Q: The target is a lipocalin-like domain-containing protein from Runella.

Target sequence: MKKLTFIYSLLLTFFLVSCDRSTTDEPTNEATVRVLTTNPWKVDKITDLNGNVINTASLPEQSKALFGINIQFSDDKTVRAIDPIARTVINGGTWSFLDNEKTLDIDIKDLKGQFPINKLERSRMVLLNKITYNGLTFNVNLELVPAL

Starting minibinder: DEELITIDEAAEALLEFLIQNGIVKEEDKDGAYEILSIILRAAASDGKDGITSKEFREVFEEILRANQ

Structure prediction before any mutation:
Amino acid sequence: MKKLTFIYSLLLTFFLVSCDRSTTDEPTNEATVRVLTTNPWKVDKITDLNGNVINTASLPEQSKALFGINIQFSDDKTVRAIDPIARTVINGGTWSFLDNEKTLDIDIKDLKGQFPINKLERSRMVLLNKITYNGLTFNVNLELVPAL
Amino acid sequence: DEELITIDEAAEALLEFLIQNGIVKEEDKDGAYEILSIILRAAASDGKDGITSKEFREVFEEILRANQ
């Protein structure tokens, strides 16, 4: 059996799914806000949806840049990207919870989007991220841990 | 009994499918091949020189879902 023929057979059985995103701002739980805002966060690793670690050295520069910053959320709905070596603010923006605290809306230059929250705990935050490279889009998990 | 597909074979097949279906443009094929190889290599279990058909299907489904 030719491997390429087998691969083509697998590909022919899949169909497209369209999804519309509908989100609104909702009241936030103070405990959840406190977990998000107590400490800066740094990217620990990027994984696929099955938990396999993606080699950071092979990622596009935009994705690699995420590993070079700390991200600080504040309860006034601001967020800042911080250079942890220079200890300076690189840029800033806003954040909010959407979908009854199931999605984190972030608007900063280095990380802009609406990210479904797979985990938000004191020791680890896991965000679903959609990245596009050379016209191809794929989903990954951004796994963040407290900085310092 | 699982037959392994090399990363190169999987990436070539997936790229050809994505180009044929207008998801990836011909001019972007080299960059798309590179990132497909990275994603497929991540899906391969440690110590293997390839991926199973199940692993390939999971990557394929996720790529289709993400690009539609």

A: Nothing here is measured; all structures and effects on binding are computed predictions.

Q: What does Phe60→Trp do in the binder's third helix?

A: Predicted binding stays about the same. The binder shifts on the target, but neither aromatic side chain makes lasting contact with it. The starting design remains the reference, the best design so far, on which each new mutant is built and against which it is judged.

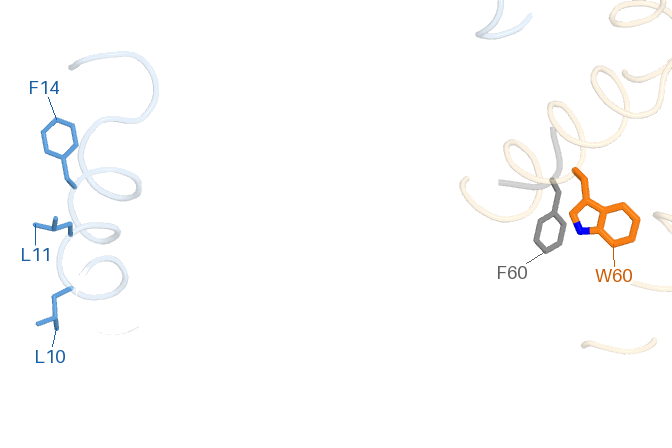
Phe60→Trp, with the old side chain in gray, the new one in orange, and target residues Leu10, Leu11 and Phe14 in blue. In every panel, a dashed line is a polar contact in that particular model; the discussion ignores those that don't recur across predictions.

Q: And Glu61→Arg, next door?

A: The mutant performs much like the reference in silico and is not kept. The charge flips from negative to positive, but neither residue has a consistent partner on the target.

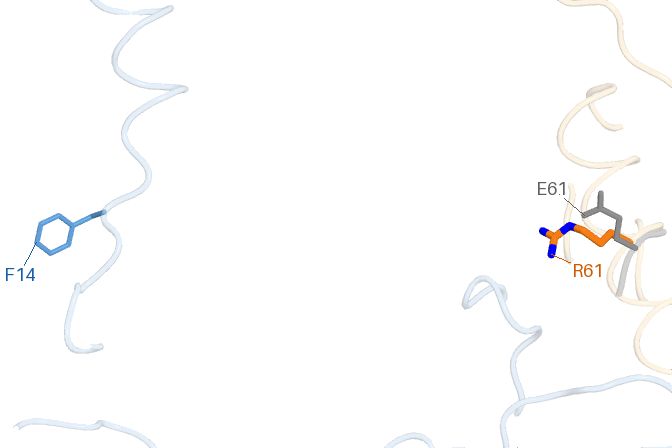
Glu61→Arg, shown with the target's Phe14.

Q: What about Gln68→Leu, at the binder's C-terminus?

A: Expected affinity is essentially unchanged. This loop residue does not settle against the target as either a polar amide or a hydrophobic leucine. Gln68 stays.

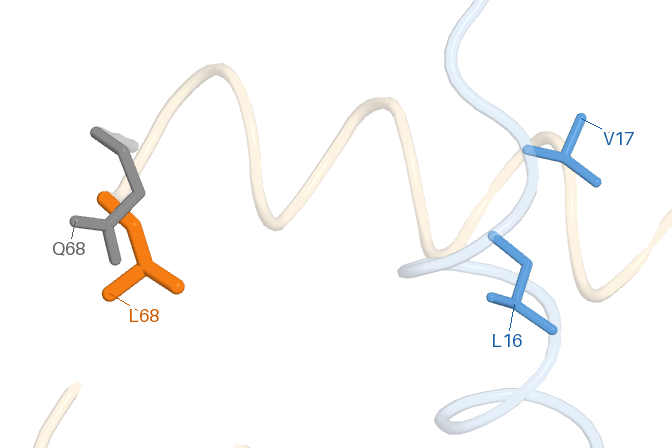
Gln68→Leu, with target residues Leu16 and Val17.

Q: How does Glu16→Gln fare in the first helix?

A: It is about level with the reference in silico, so Glu16 is retained. Glutamine removes the charge while preserving the shape, and neither version steadily engages the target.

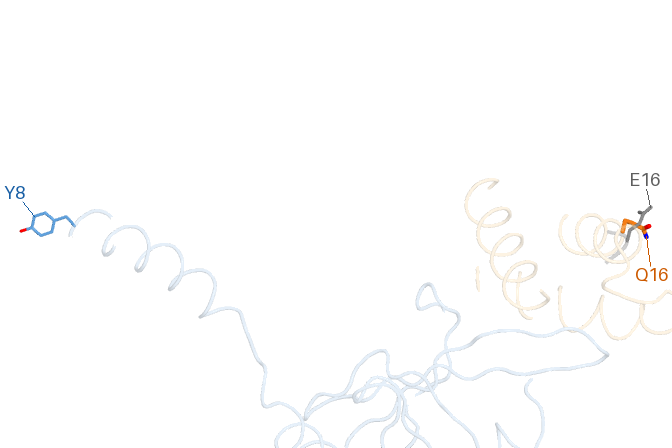
Glu16→Gln, shown with the target's Tyr8.

Q: What happens with Arg57→Glu in the third helix?

A: Predicted binding hardly moves, and the reference stands. This position also lacks a lasting target contact before and after, which probably explains why it tolerates a charge reversal.

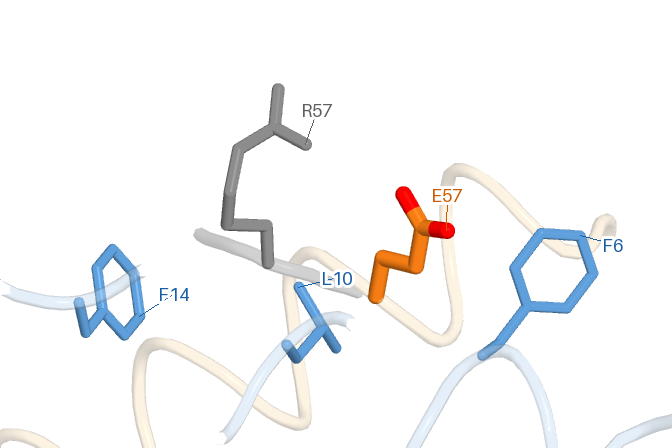
Arg57→Glu, with target residues Phe6, Leu10 and Phe14.

Q: And Ala42→Gly in the second helix?

A: This mutant is a poorer predicted binder and is dropped. Ala42 rests its methyl group against the target's Ile54, whereas the glycine mutant cannot be placed reliably on the target. Glycine removes that methyl and tends to loosen helices, so either effect could contribute.

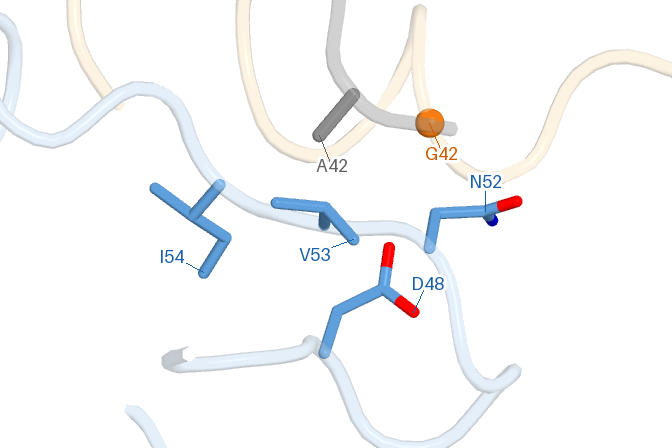
Ala42→Gly, with target residues Asp48, Asn52, Val53 and Ile54.

Q: What does Asp28→Thr do in the loop between the first two helices?

A: It makes no appreciable difference to predicted affinity. Threonine lies against the target's Asn134 just as aspartate does, suggesting that this contact does not need a negative charge. The reference is unchanged.

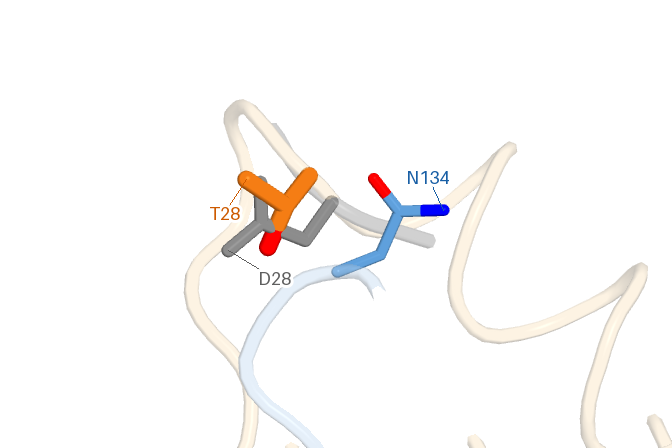
Asp28→Thr, shown with the target's Asn134.

Q: What about Asp28→Asn in that loop, together with Phe60→Lys in the third helix?

A: The double mutant is a better predicted binder and becomes the reference. Asn28 still meets the target's Asn134, and Lys60, like the phenylalanine, has no steady partner on the target. The contacts do not explain the gain, and neither mutation can be credited alone.

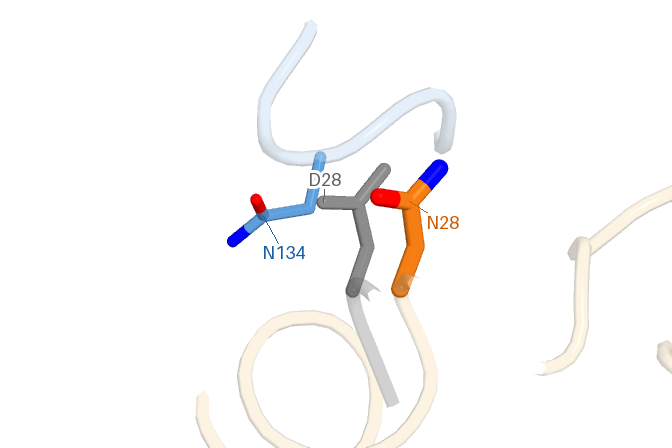
Asp28→Asn, shown with the target's Asn134.

Q: How does Asn28→Ser fare when paired with Glu62→Arg in the third helix?

A: The pair underperforms in silico and is set aside. Ser28 loses the contact with the target's Asn134, and Arg62 loses glutamate's glancing contact with the target's Leu49. The binder also shifts, separating its Ile38 and Ala42 from target residues Ser58 and Ile54. Either mutation, or both, could be responsible.

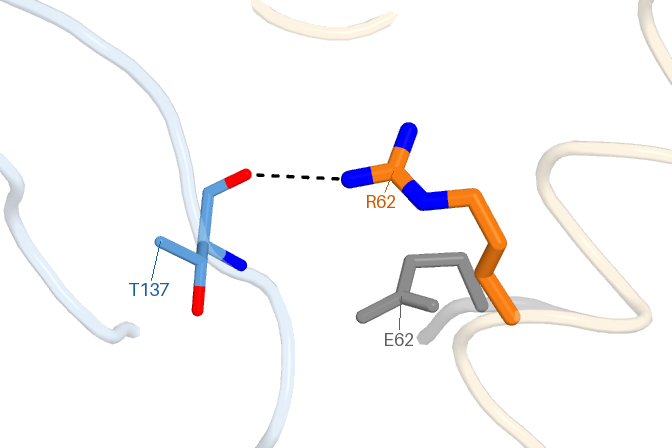
Glu62→Arg, with the target's Thr137 and the old binder superimposed on the new pose.

Q: And Glu62→Asn on its own?

A: It is expected to enhance affinity, and Asn62 is carried forward. Where glutamate only grazes the target's Leu49, asparagine nestles against the target's Asn139 and hydrogen-bonds to it, including to its backbone. A short, neutral amide can both donate and accept hydrogen bonds, which plausibly suits this target strand.

Elsewhere, binder residues Ile35 and Ile63 gain contact with the target's Leu136, and the binder's Glu58 hydrogen-bonds to the target's Asn50, although the binder's Asn67 stops packing against the target's Thr137.

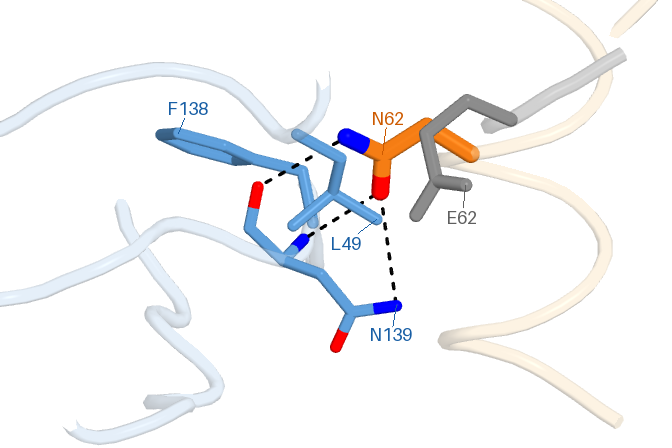
Glu62→Asn, with target residues Leu49, Phe138 and Asn139.

Q: What does Ile63→Arg do, one position along?

A: It gives a far poorer predicted binder, so Ile63 stays. Isoleucine sits against the target's Leu136, while arginine instead hydrogen-bonds to the target backbone at Thr137. The binder moves: its Ile38 leaves the target's Ser58 for Ile54 and Phe138, and its Ala42 and Glu58 lose their target partners, Ile54 and Asn50. The new hydrogen bond apparently cannot make up for the disrupted hydrophobic fit.

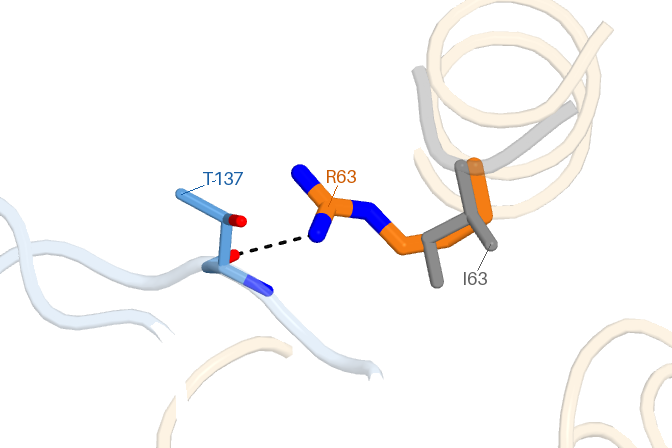
Ile63→Arg, with the target's Thr137 and the old binder superimposed on the new pose.

Q: What about Ile35→Val in the second helix?

A: This mutant outperforms the reference in silico and replaces it. Valine keeps isoleucine's contacts with the target's Tyr133, Leu136 and Phe138 and adds Asn134, which also gains a hydrogen bond from the backbone of the binder's Gly31. One carbon smaller but still branched and hydrophobic, valine may let the helix sit closer to this target loop.

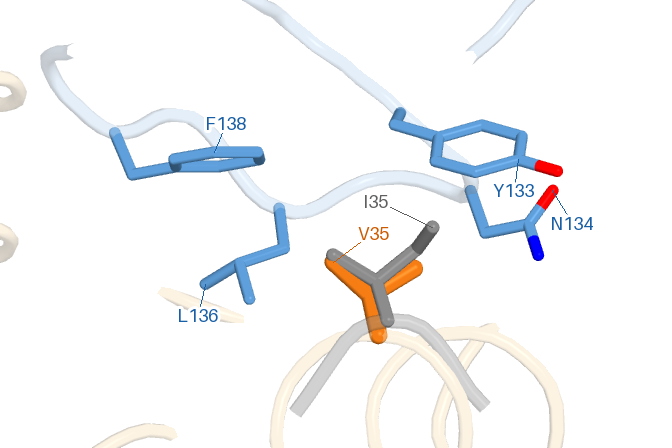
Ile35→Val, with target residues Tyr133, Asn134, Leu136 and Phe138.

Q: And Leu36→Lys, beside it?

A: That is expected to reduce affinity sharply, and it is not kept. Leu36 presses against the target's Leu136; with lysine, no dependable binding arrangement emerges. The likely cost is putting a charge, which prefers water, where hydrophobic side chains meet.

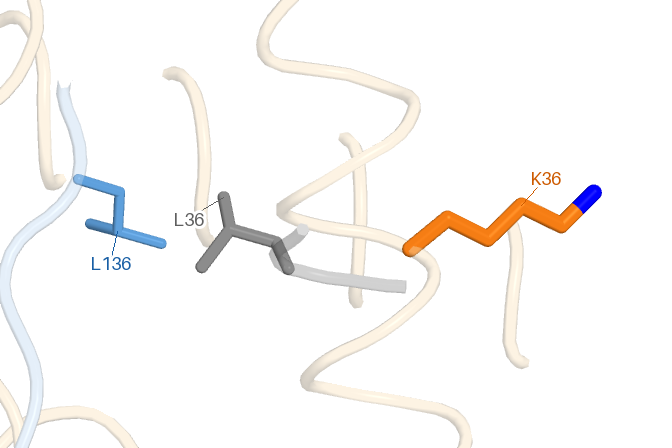
Leu36→Lys, with the target's Leu136 and the mutant superimposed on the earlier design's pose.

Q: How does Ala42→Glu fare in the same helix?

A: It underperforms in silico, leaving the reference as it is. Alanine's contact with the target's Ile54 gives way to a hydrogen bond between the Glu42 backbone and the target's Asn52. The carboxylate itself gains no partner, so it seems a poor trade for a small nonpolar contact.

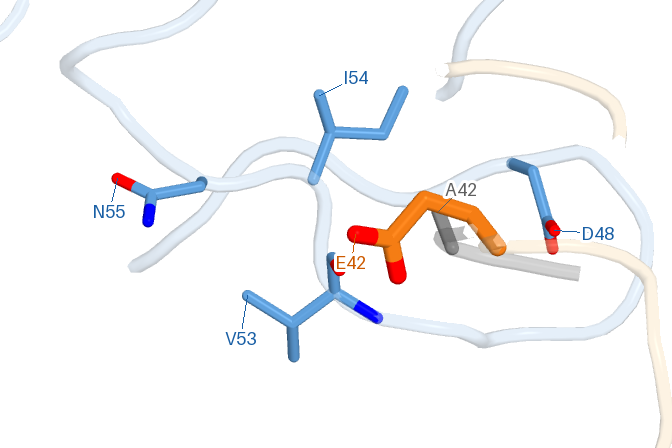
Ala42→Glu, with target residues Asp48, Val53, Ile54 and Asn55.

Q: What happens with Val35→Arg and Ile38→His together, both in the second helix?

A: The mutant is a much poorer predicted binder and is discarded. In the reference, Val35 fits against the target's Tyr133, Asn134, Leu136 and Phe138, and Ile38 touches the target's Ser58. With both replaced, the binder's placement becomes uncertain. A long, charged arginine in a largely hydrophobic patch is a plausible cause, but its effect cannot be separated from histidine's.

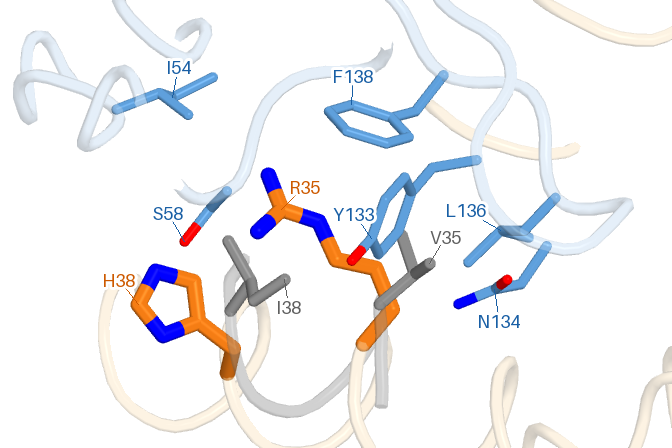
Val35→Arg and Ile38→His, with target residues Ile54, Ser58, Tyr133, Asn134, Leu136 and Phe138.

Q: What about Ile39→Leu, also in that helix?

A: It yields a better predicted binder, which becomes the reference. Both isomers lean on the target's Phe138, so the contacts alone do not explain the difference. Leucine branches farther from the backbone, which might fit the aromatic ring better or favor the helix.

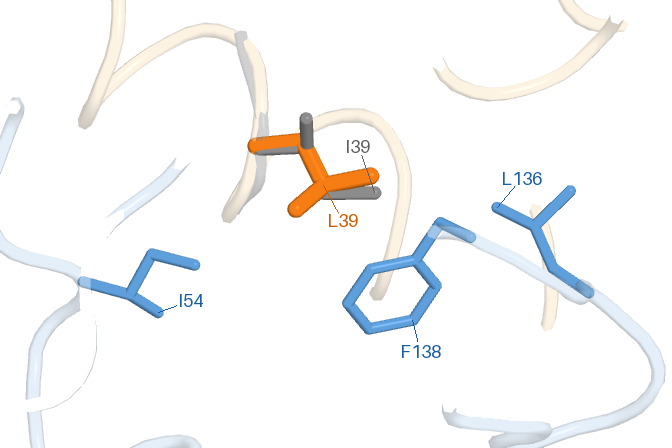
Ile39→Leu, with target residues Ile54, Leu136 and Phe138.

Q: And Glu27→Lys, in the loop before the second helix?

A: Expected affinity is about the same, and Glu27 remains. Neither side chain holds a contact with the target, so the sign of the charge seems to matter little here.

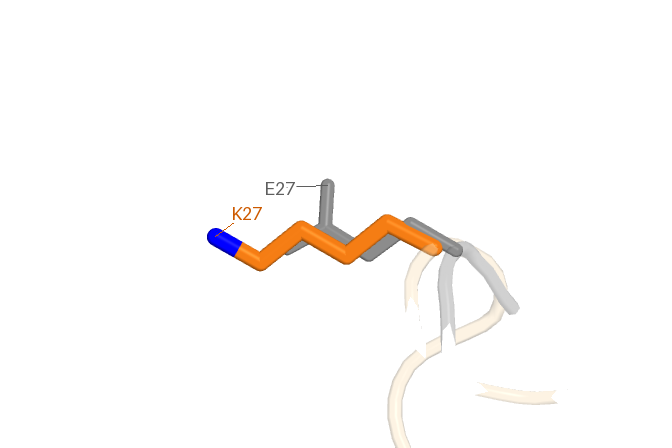
Glu27→Lys, with no target residue near enough to be drawn.

Q: What does Ala42→Tyr do in the second helix?

A: It is expected to reduce affinity and is not adopted. Tyrosine keeps the contact with the target's Ile54, reaches its Val53 and Asn55, and hydrogen-bonds to the Asn55 backbone. Meanwhile, the target's Asn134 trades its hydrogen bond with the binder's Gly31 for a backbone-to-backbone one with Ala32. The extra contacts do not account for the decline; perhaps the bulky ring alters how the helix sits.

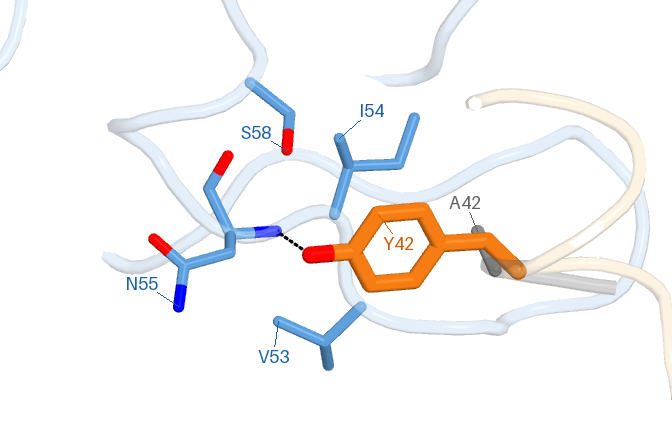
Ala42→Tyr, with target residues Val53, Ile54, Asn55 and Ser58.

Q: How does Ala66→Trp fare in the third helix?

A: It underperforms by a wide margin in silico, so Ala66 stays. Alanine tucks against the target's Thr137 and Phe138 while its backbone hydrogen-bonds to the target's Lys130. Tryptophan gives all this up and touches the target's Asn139 instead. The binder's Asn67 regains packing against Thr137, but its Asn28, Val35 and Asn62 lose touch with target residues Gly135, Asn134 and Leu49, respectively. The indole is probably too large for the space.

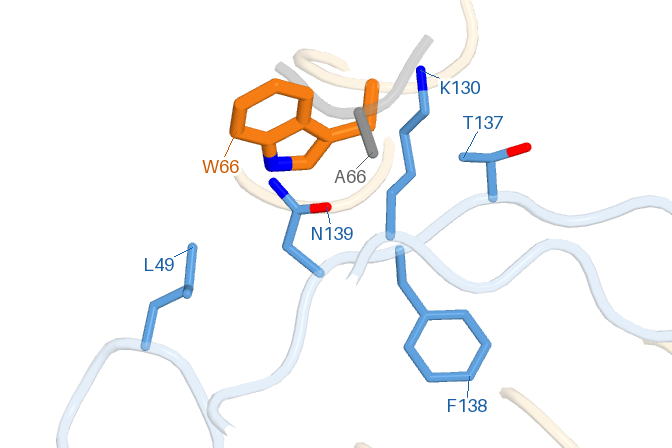
Ala66→Trp, with target residues Leu49, Lys130, Thr137, Phe138 and Asn139.

Q: Which design is best overall?

A: The one carrying Asp28→Asn, Ile35→Val, Ile39→Leu, Phe60→Lys and Glu62→Asn. It is a far better predicted binder than the starting design, and its interface is modelled with confidence.

Final sequence: DEELITIDEAAEALLEFLIQNGIVKEENKDGAYEVLSILLRAAASDGKDGITSKEFREVKENILRANQ

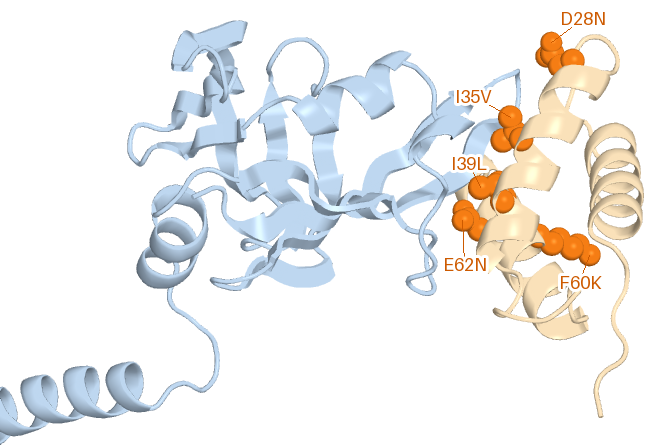
The whole final complex, with the target in pale blue, the binder in pale orange, and side chains that differ from the start as orange spheres.

Q: What does this target want from a binder?

A: The predictions favor aliphatic side chains against the target's Tyr133, Leu136 and Phe138, supplied by the binder's Val35, Leu36, Leu39 and Ile63. Fine shape appears to matter, since valine is preferred to isoleucine at 35 and leucine to isoleucine at 39.

Around that patch, they favor neutral hydrogen-bonding groups, notably the binder's Asn62 against the target's Asn139. The binder's Asn67 bonds to the target backbone at Thr137, and its Gly31 and Ala66 backbones bond to the target's Asn134 and Lys130. The binder's Ile38 and Asn28 add contacts with the target's Ser58 and Gly135, though Asn28 shows a benefit only in company with Lys60.

They also favor small side chains at binder positions 42 and 66. Alanine does better than glycine, glutamate or tyrosine opposite the target's Ile54, and far better than tryptophan opposite its Thr137 and Phe138.

Single mutations at positions without target contacts change little. What the predictions most strongly disfavor is bulk at 66 and long, positively charged side chains in the hydrophobic patch, at 36, 63 and possibly 35.